# Nanobody variants against an archaeal ribosomal-protein-alanine N-acetyltransferase

The target was ribosomal-protein-alanine N-acetyltransferase from Archaea.

Target sequence: MFSVIKIASETLTEQYNPSLFNYFYETYPQGFLVAEKAHKIIGFIVGVKTSINSARILMLSVSKPYRRQKIGSTLLKQFIEQITKEHIRNITLEVRTKNHEAIKFYEKHDFKITNKITKFYQNGEDAYIMEKTLF

Starting nanobody sequence: QVQLQESGGGLVQAGGSLRLSCAASGFIFSYYLMGWYRQAPGKEREFVAAIEDGQPPGYADSVKGRFTISRDNAKNTVYLQMNSLKPEDTAVYYCAAFLVTVAETEEYWGQGTQVTVSS

The two are predicted to dock like this:
Amino acid sequence: MFSVIKIASETLTEQYNPSLFNYFYETYPQGFLVAEKAHKIIGFIVGVKTSINSARILMLSVSKPYRRQKIGSTLLKQFIEQITKEHIRNITLEVRTKNHEAIKFYEKHDFKITNKITKFYQNGEDAYIMEKTLF
Amino acid sequence: QVQLQESGGGLVQAGGSLRLSCAASGFIFSYYLMGWYRQAPGKEREFVAAIEDGQPPGYADSVKGRFTISRDNAKNTVYLQMNSLKPEDTAVYYCAAFLVTVAETEEYWGQGTQVTVSS
């Protein structure tokens, strides 16, 4: 059964985490991609433009039953393809320093740790800033 | 600990204006996406407006052109200026704060303030 990656619609944003999805949909809909299977959202990626040539990934999530099927990598690749068409040259994200699995995932996609923000999370834990340069 | 305290709600006639404020404490304000949400009786909570530091604000279609969100990082406060109010805007308005990162989201809510718009 095929997953379909598409730009989120207003109806889908109302079905899934409406507290945040409406903001993302309203500010940069081209940076909000969903993976569907059997008409259900099984994963999503959300990003914003931070300047004329830079973007930031806010969230990348795959529903637990569908993990380890390369859906996360597919969402990330499609997001990068989308923002490259808009002449974005740099992508950043924040990730908890202790989330080694997420860090390895992004390193596999050519992101590098470039900075650390101390006490970024409410529990006092730090975040890394990871960056990928696009050409 | 995170605290969000709304103020500025009340009763207003249709066509009138109100300004809501949300005073925040217990977190580094500039890292958080700040927003306003509302819930009318018998309805689901719905997005109104949100603003991230250094980004343009986002608005629900139903309030575009009438409502303005702004933030003052020096005062740890987010505002919602509501103009041209309609009876359909009647709801409890909630301030929310979100820390959004690729694998995790932290989410905090205020107690809400009632806005009632009479015909």

Every structure and binding outcome here came from prediction, not measurement.

1. The first variant made the edit P56L in the binder's CDR2, where the proline only grazed target Y23 and T27. It ranked about level with the starting design, which remained the current lead. Leucine brushed the same residues just as lightly, so its larger side chain apparently found no further surface to cover.

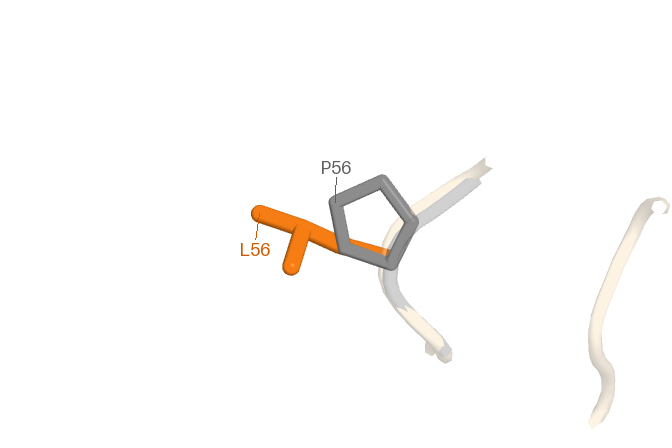
P56L, with no target residue near enough to draw; close-ups show the old side chain in gray, the new one in orange and target residues in blue. Only one of the repeated predictions is pictured each time, with dashes for its possible hydrogen bonds; the text goes by what most predictions agree on, which may be fewer bonds.

2. P56M was paired with V102R in CDR3. While binder P56 lay at the fringe, V102 nestled against target I57, L93, V95 and Y106, and its backbone hydrogen-bonded to that of target L58, L60 and E94. By the model, this variant was far less likely to bind, and it was dropped. No reliable placement on the target emerged. A long, charged arginine probably suited valine's largely hydrophobic pocket poorly, although this pair alone could not separate the edits.

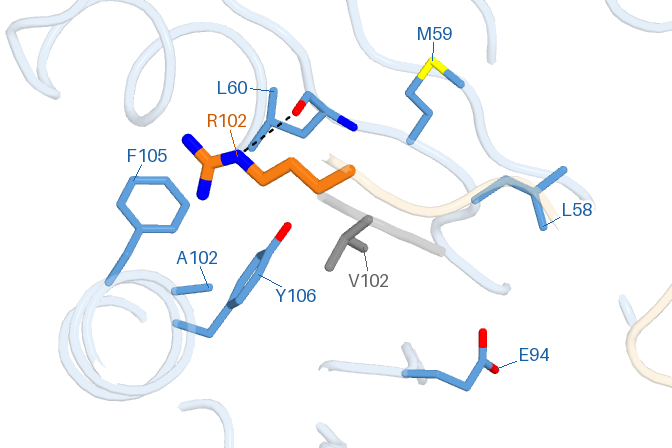
V102R among target L58, M59, L60, E94 and Y106.

3. L99M changed a CDR3 leucine that rested against the rings of target F120 and Y121. The variant ranked lower, so leucine stayed. The modelled complex was too uncertain to show methionine's contacts. Both residues are hydrophobic, but the unbranched, more flexible methionine may have been harder to settle against this aromatic loop.

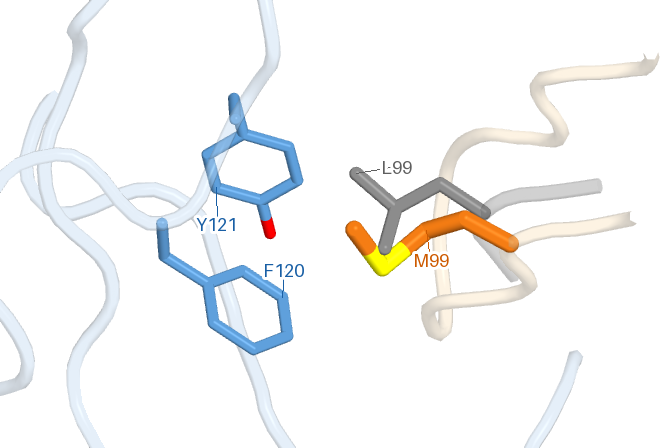
L99M beside target F120 and Y121.

4. F27W in CDR1 came with V102A. Binder F27 had made only glancing contact with target Q122, whereas V102 occupied the pocket lined by target I57, L93, V95 and Y106. The model judged binding less likely, and neither edit was kept. It gave no dependable binding geometry. Alanine may have left the pocket underfilled, but the bulkier tryptophan could also have contributed.

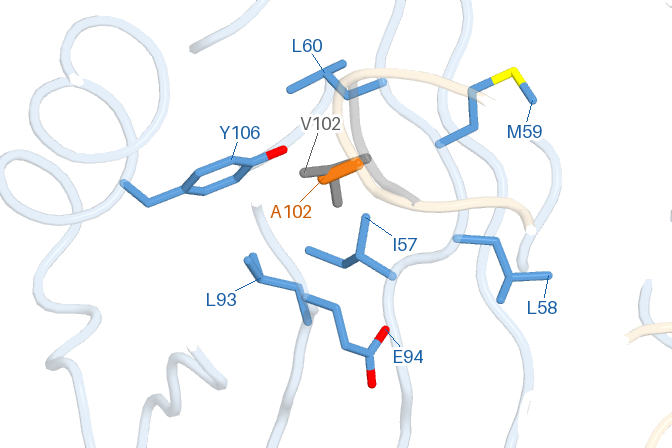
V102A with target I57, L58, L60, L93, E94 and Y106.

5. The next variant combined L33I in CDR1 with L99V. Binder L33 had leaned on target Y23, and L99 on target F120 and Y121. This pair ranked higher and became the current lead. Binder I33 still met target Y23, while the shorter V99 kept only target F120. Elsewhere, binder E52 gained a hydrogen bond to target Y28, binder E106 traded contact with target Q122 for a salt bridge to R96, and binder G26 lost its backbone hydrogen bond to target Q122. Neither edited residue gained a partner, so the benefit may have come from small adjustments in the loops, and it could not be assigned to either edit.

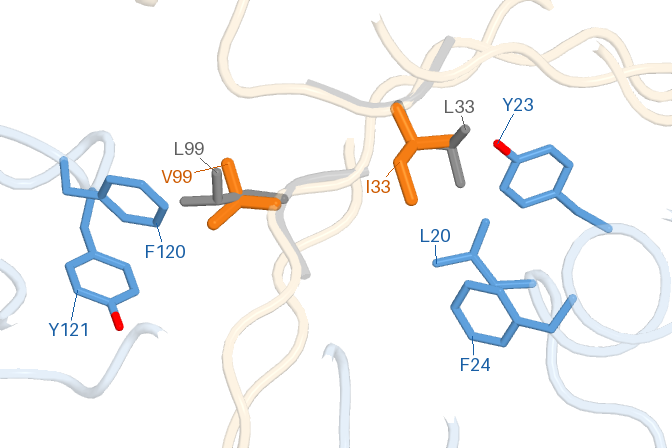
L33I and L99V with target L20, Y23, F24, F120 and Y121.

6. V102R was then made alone, replacing the binder valine that sat against the target's strands and Y106. The variant fell far below the current lead and was discarded. Again the model could not place the nanobody with confidence. This time arginine by itself accounted for the loss, most likely because the pocket could accommodate neither its length nor the cost of stripping water from its charge.

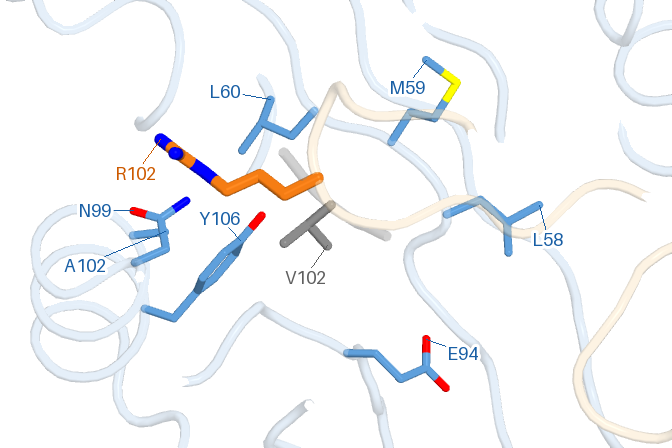
V102R surrounded by target L58, M59, L60, E94, N99 and Y106.

7. A50G in CDR2 accompanied V99Y. Binder A50 had touched target Y23, and V99 had touched target F120. Binding became less likely by the model, and the current lead stood. Glycine nearly lost contact with target Y23, while tyrosine lay against target F120 and Y121 and hydrogen-bonded to their backbone. New packing appeared on target L20 and E26, but binder E106 lost its salt bridge to target R96. That loss, or glycine's missing methyl group and greater flexibility, may have outweighed the added contacts.

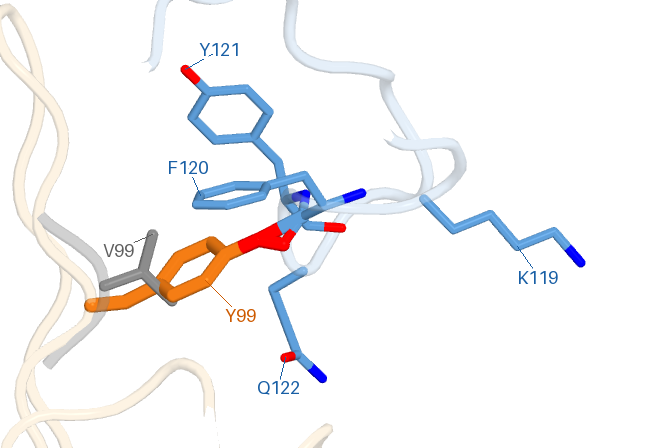
V99Y next to target K119, F120, Y121 and Q122.

8. E52R and T101N were made together. In CDR2, binder E52 had formed a salt bridge with target R56, a hydrogen bond to Y28 and a backbone hydrogen bond to Y23. In CDR3, T101 had fitted against target E94, F120 and Y121, hydrogen-bonding to the last. The variant ranked far lower and was set aside. Binder R52 formed a salt bridge with target E94 but sat near the like charge of target R56. Binder N101 held only target Y121, and neighboring V102 lost its contact with target I57 and its backbone bond to L58. Charge repulsion and a loosened CDR3 were both plausible causes.

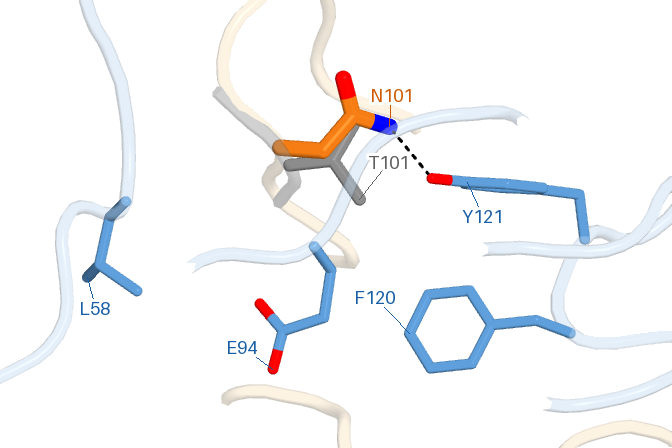
T101N with target L58, E94, F120 and Y121.

9. E104W replaced a CDR3 glutamate that lay along target R96 and formed a salt bridge with it. The model found this variant much less likely to bind, so glutamate was retained. There was no trustworthy structure to inspect. Tryptophan can stack against arginine but cannot offer an opposite charge, so the lost ion pair, the added bulk or both probably caused the drop.

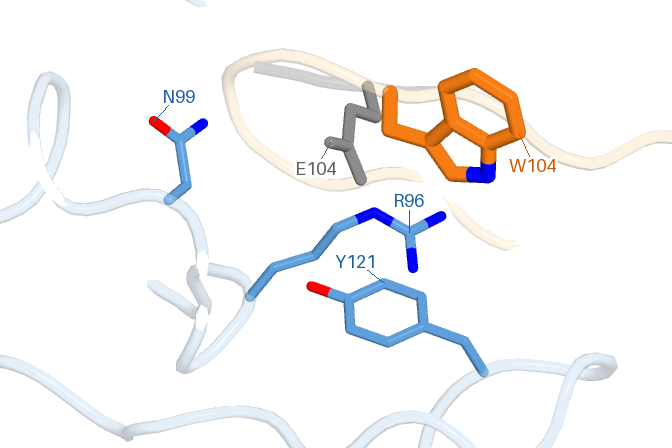
E104W near target R96, N99 and Y121.

10. E52L and D53N removed two negative charges from CDR2. Binder E52 had bonded to target Y23, Y28 and R56, whereas D53 had no lasting partner on the target. The variant ranked higher and took over as the current lead. Binder L52 kept the backbone hydrogen bond to target Y23 and packed against Y23 and V48, while binder N53 still made no consistent contact. The nanobody also shifted: its Y31 gained a backbone hydrogen bond to target R56 and contact with E94, and its I33 reached target F24. Some framework interactions with target S19, N22 and Q122 were lost. A hydrophobic side chain may have suited this patch better than a charged one, even at the price of a salt bridge, although D53N could have shared in the gain.

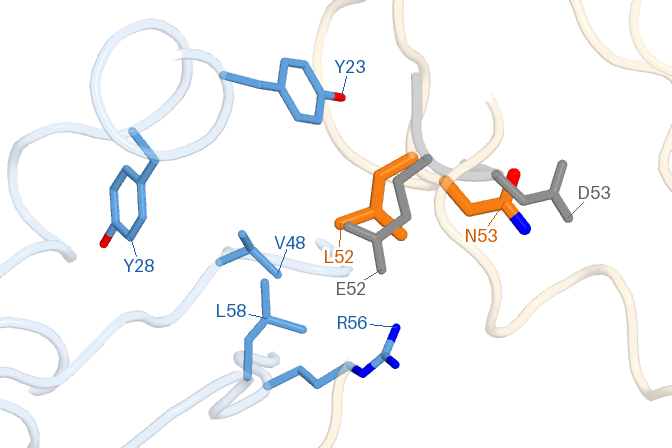
E52L and D53N with target Y23, Y28, V48, R56 and L58.

11. L52Y was combined with P57I, also in CDR2. Binder L52 had been seated against target Y23 and V48, and P57 had just skimmed target Y23. By the model, binding was far less likely, and both edits were left behind. The nanobody's position was too uncertain to read contacts from. Tyrosine may have been too large for leucine's space, or removing the rigid proline may have altered the loop.

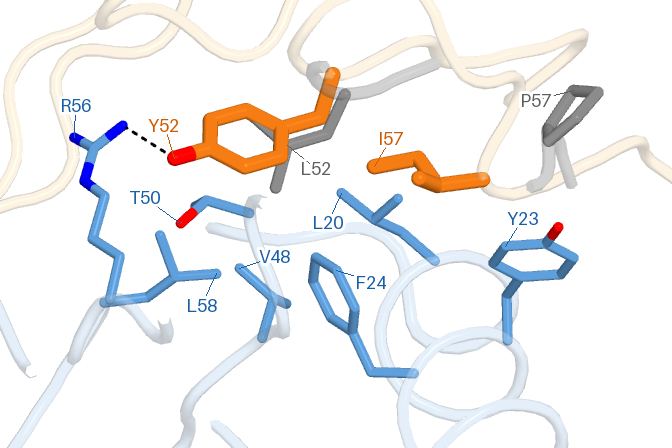
L52Y and P57I amid target L20, Y23, F24, V48, T50, R56 and L58.

12. E106L altered a CDR3 glutamate that formed a salt bridge with target R96, touched Y121 and Q122, and hydrogen-bonded to the Q122 backbone. It ranked below the current lead and was not carried forward. Leucine made only faint contact with target R96, and binder T101 lost its contact with target F120 and its hydrogen bond to Y121. Gains elsewhere, such as binder L52 reaching target L58, apparently did not make up for the lost polar interactions.

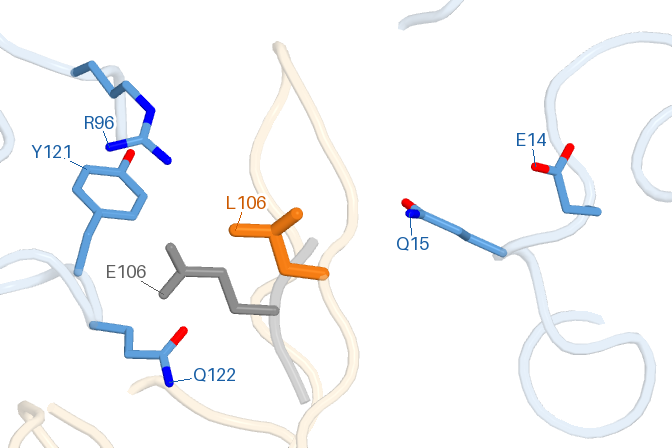
E106L with target E14, Q15, R96, Y121 and Q122.

13. P57S came with V102L. Binder P57 had scarcely reached target Y23, while V102 filled the pocket beside target Y106. The model rated the pair less likely to bind, leaving the current lead unchanged. Serine only brushed target Y23 and T27. Leucine kept target Y106 and the backbone bond to L60, but lost the packing against I57, L93 and V95 and the backbone bonds to L58 and E94. Binder T101 lost packing too. The larger side chain seemed unable to seat as valine had, though an effect of P57S could not be excluded.

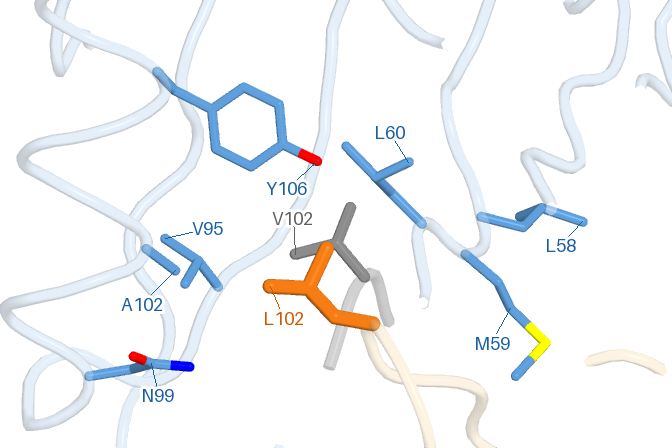
V102L among target L58, M59, L60, V95 and Y106.

14. V99L restored the starting residue at a binder position where valine touched only target F120. The variant ranked higher and became the current lead. Leucine spanned both target F120 and Y121, and binder V2 regained target Q122. Several polar interactions disappeared, including binder V102's backbone bond to target E94 and binder E106's salt bridge to target R96. Fuller coverage of the aromatic pair probably outweighed them. This also suggested that L33I had carried the gain in variant 5, although CDR2 had changed in between.

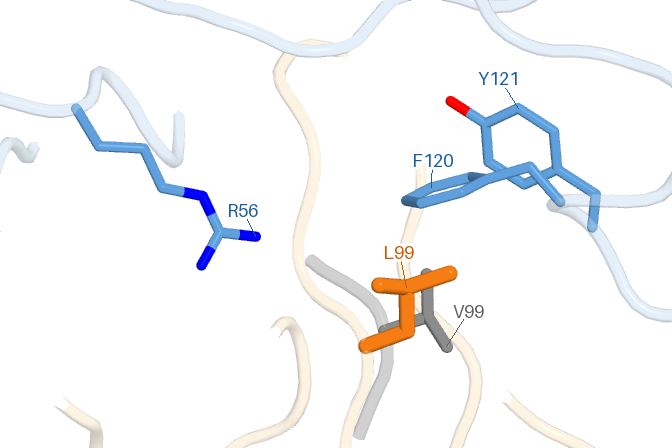
V99L beside target R56, F120 and Y121.

15. T101I replaced the binder threonine that lay against target E94, F120 and Y121 and hydrogen-bonded to Y121. It was less likely to bind, by the model, and threonine stayed. Isoleucine retained only the packing against target Y121. Its binder neighbors V100 and V102 picked up new contacts but lost backbone hydrogen bonds to target R56 and L58, respectively, and V102 came away from target I57. As variant 8 had also hinted, this site seemed to favor threonine's combination of small size and a hydroxyl group.

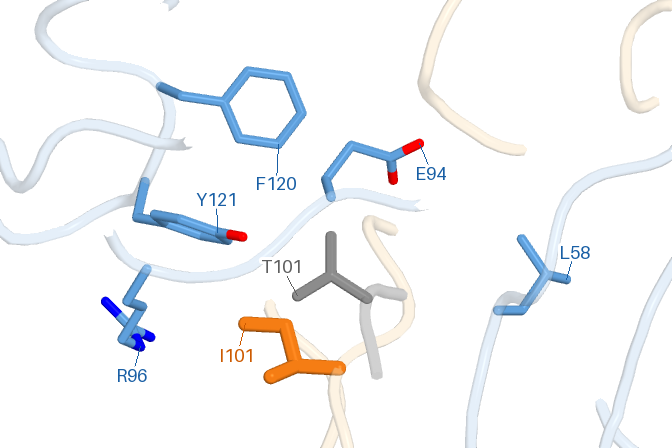
T101I with target L58, E94, R96, F120 and Y121.

The best design overall was variant 14, which differed from the start by L33I, E52L and D53N. It ranked far higher than the starting design, and its interface was predicted with confidence.

Final nanobody sequence: QVQLQESGGGLVQAGGSLRLSCAASGFIFSYYIMGWYRQAPGKEREFVAAILNGQPPGYADSVKGRFTISRDNAKNTVYLQMNSLKPEDTAVYYCAAFLVTVAETEEYWGQGTQVTVSS

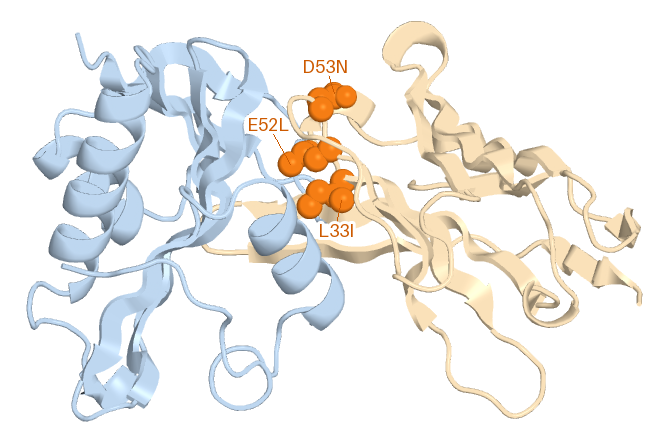
The whole final complex, with the target in pale blue, the binder in pale orange and the side chains changed by L33I, E52L and D53N as orange spheres.

The predictions favored a binder anchored by a closely fitting CDR3. That meant leucine at 99 across target F120 and Y121, threonine at 101 hydrogen-bonding to target Y121, and a compact valine at 102 in the pocket of target I57, L93, V95 and Y106. Glutamate was preferred at binder 104, opposite target R96, and at 106, beside target Y121 and Q122. Outside CDR3, the higher-ranked designs placed medium-sized hydrophobic residues against the target's helix: binder I33 on target L20 and F24, and binder L52 on target Y23 and the nearby strand residue V48. Both arrived in paired edits, L52 alongside a neutral N53.

The predictions argued most clearly against arginine at binder 102 and tryptophan at 104, and less sharply against methionine or valine at 99, isoleucine at 101 and leucine at 106. Paired edits also cautioned against shrinking or enlarging binder V102 and against arginine or tyrosine at 52. Across the series, the model appeared to reward side chains matched to their site in size and polarity more than added bulk or extra contacts.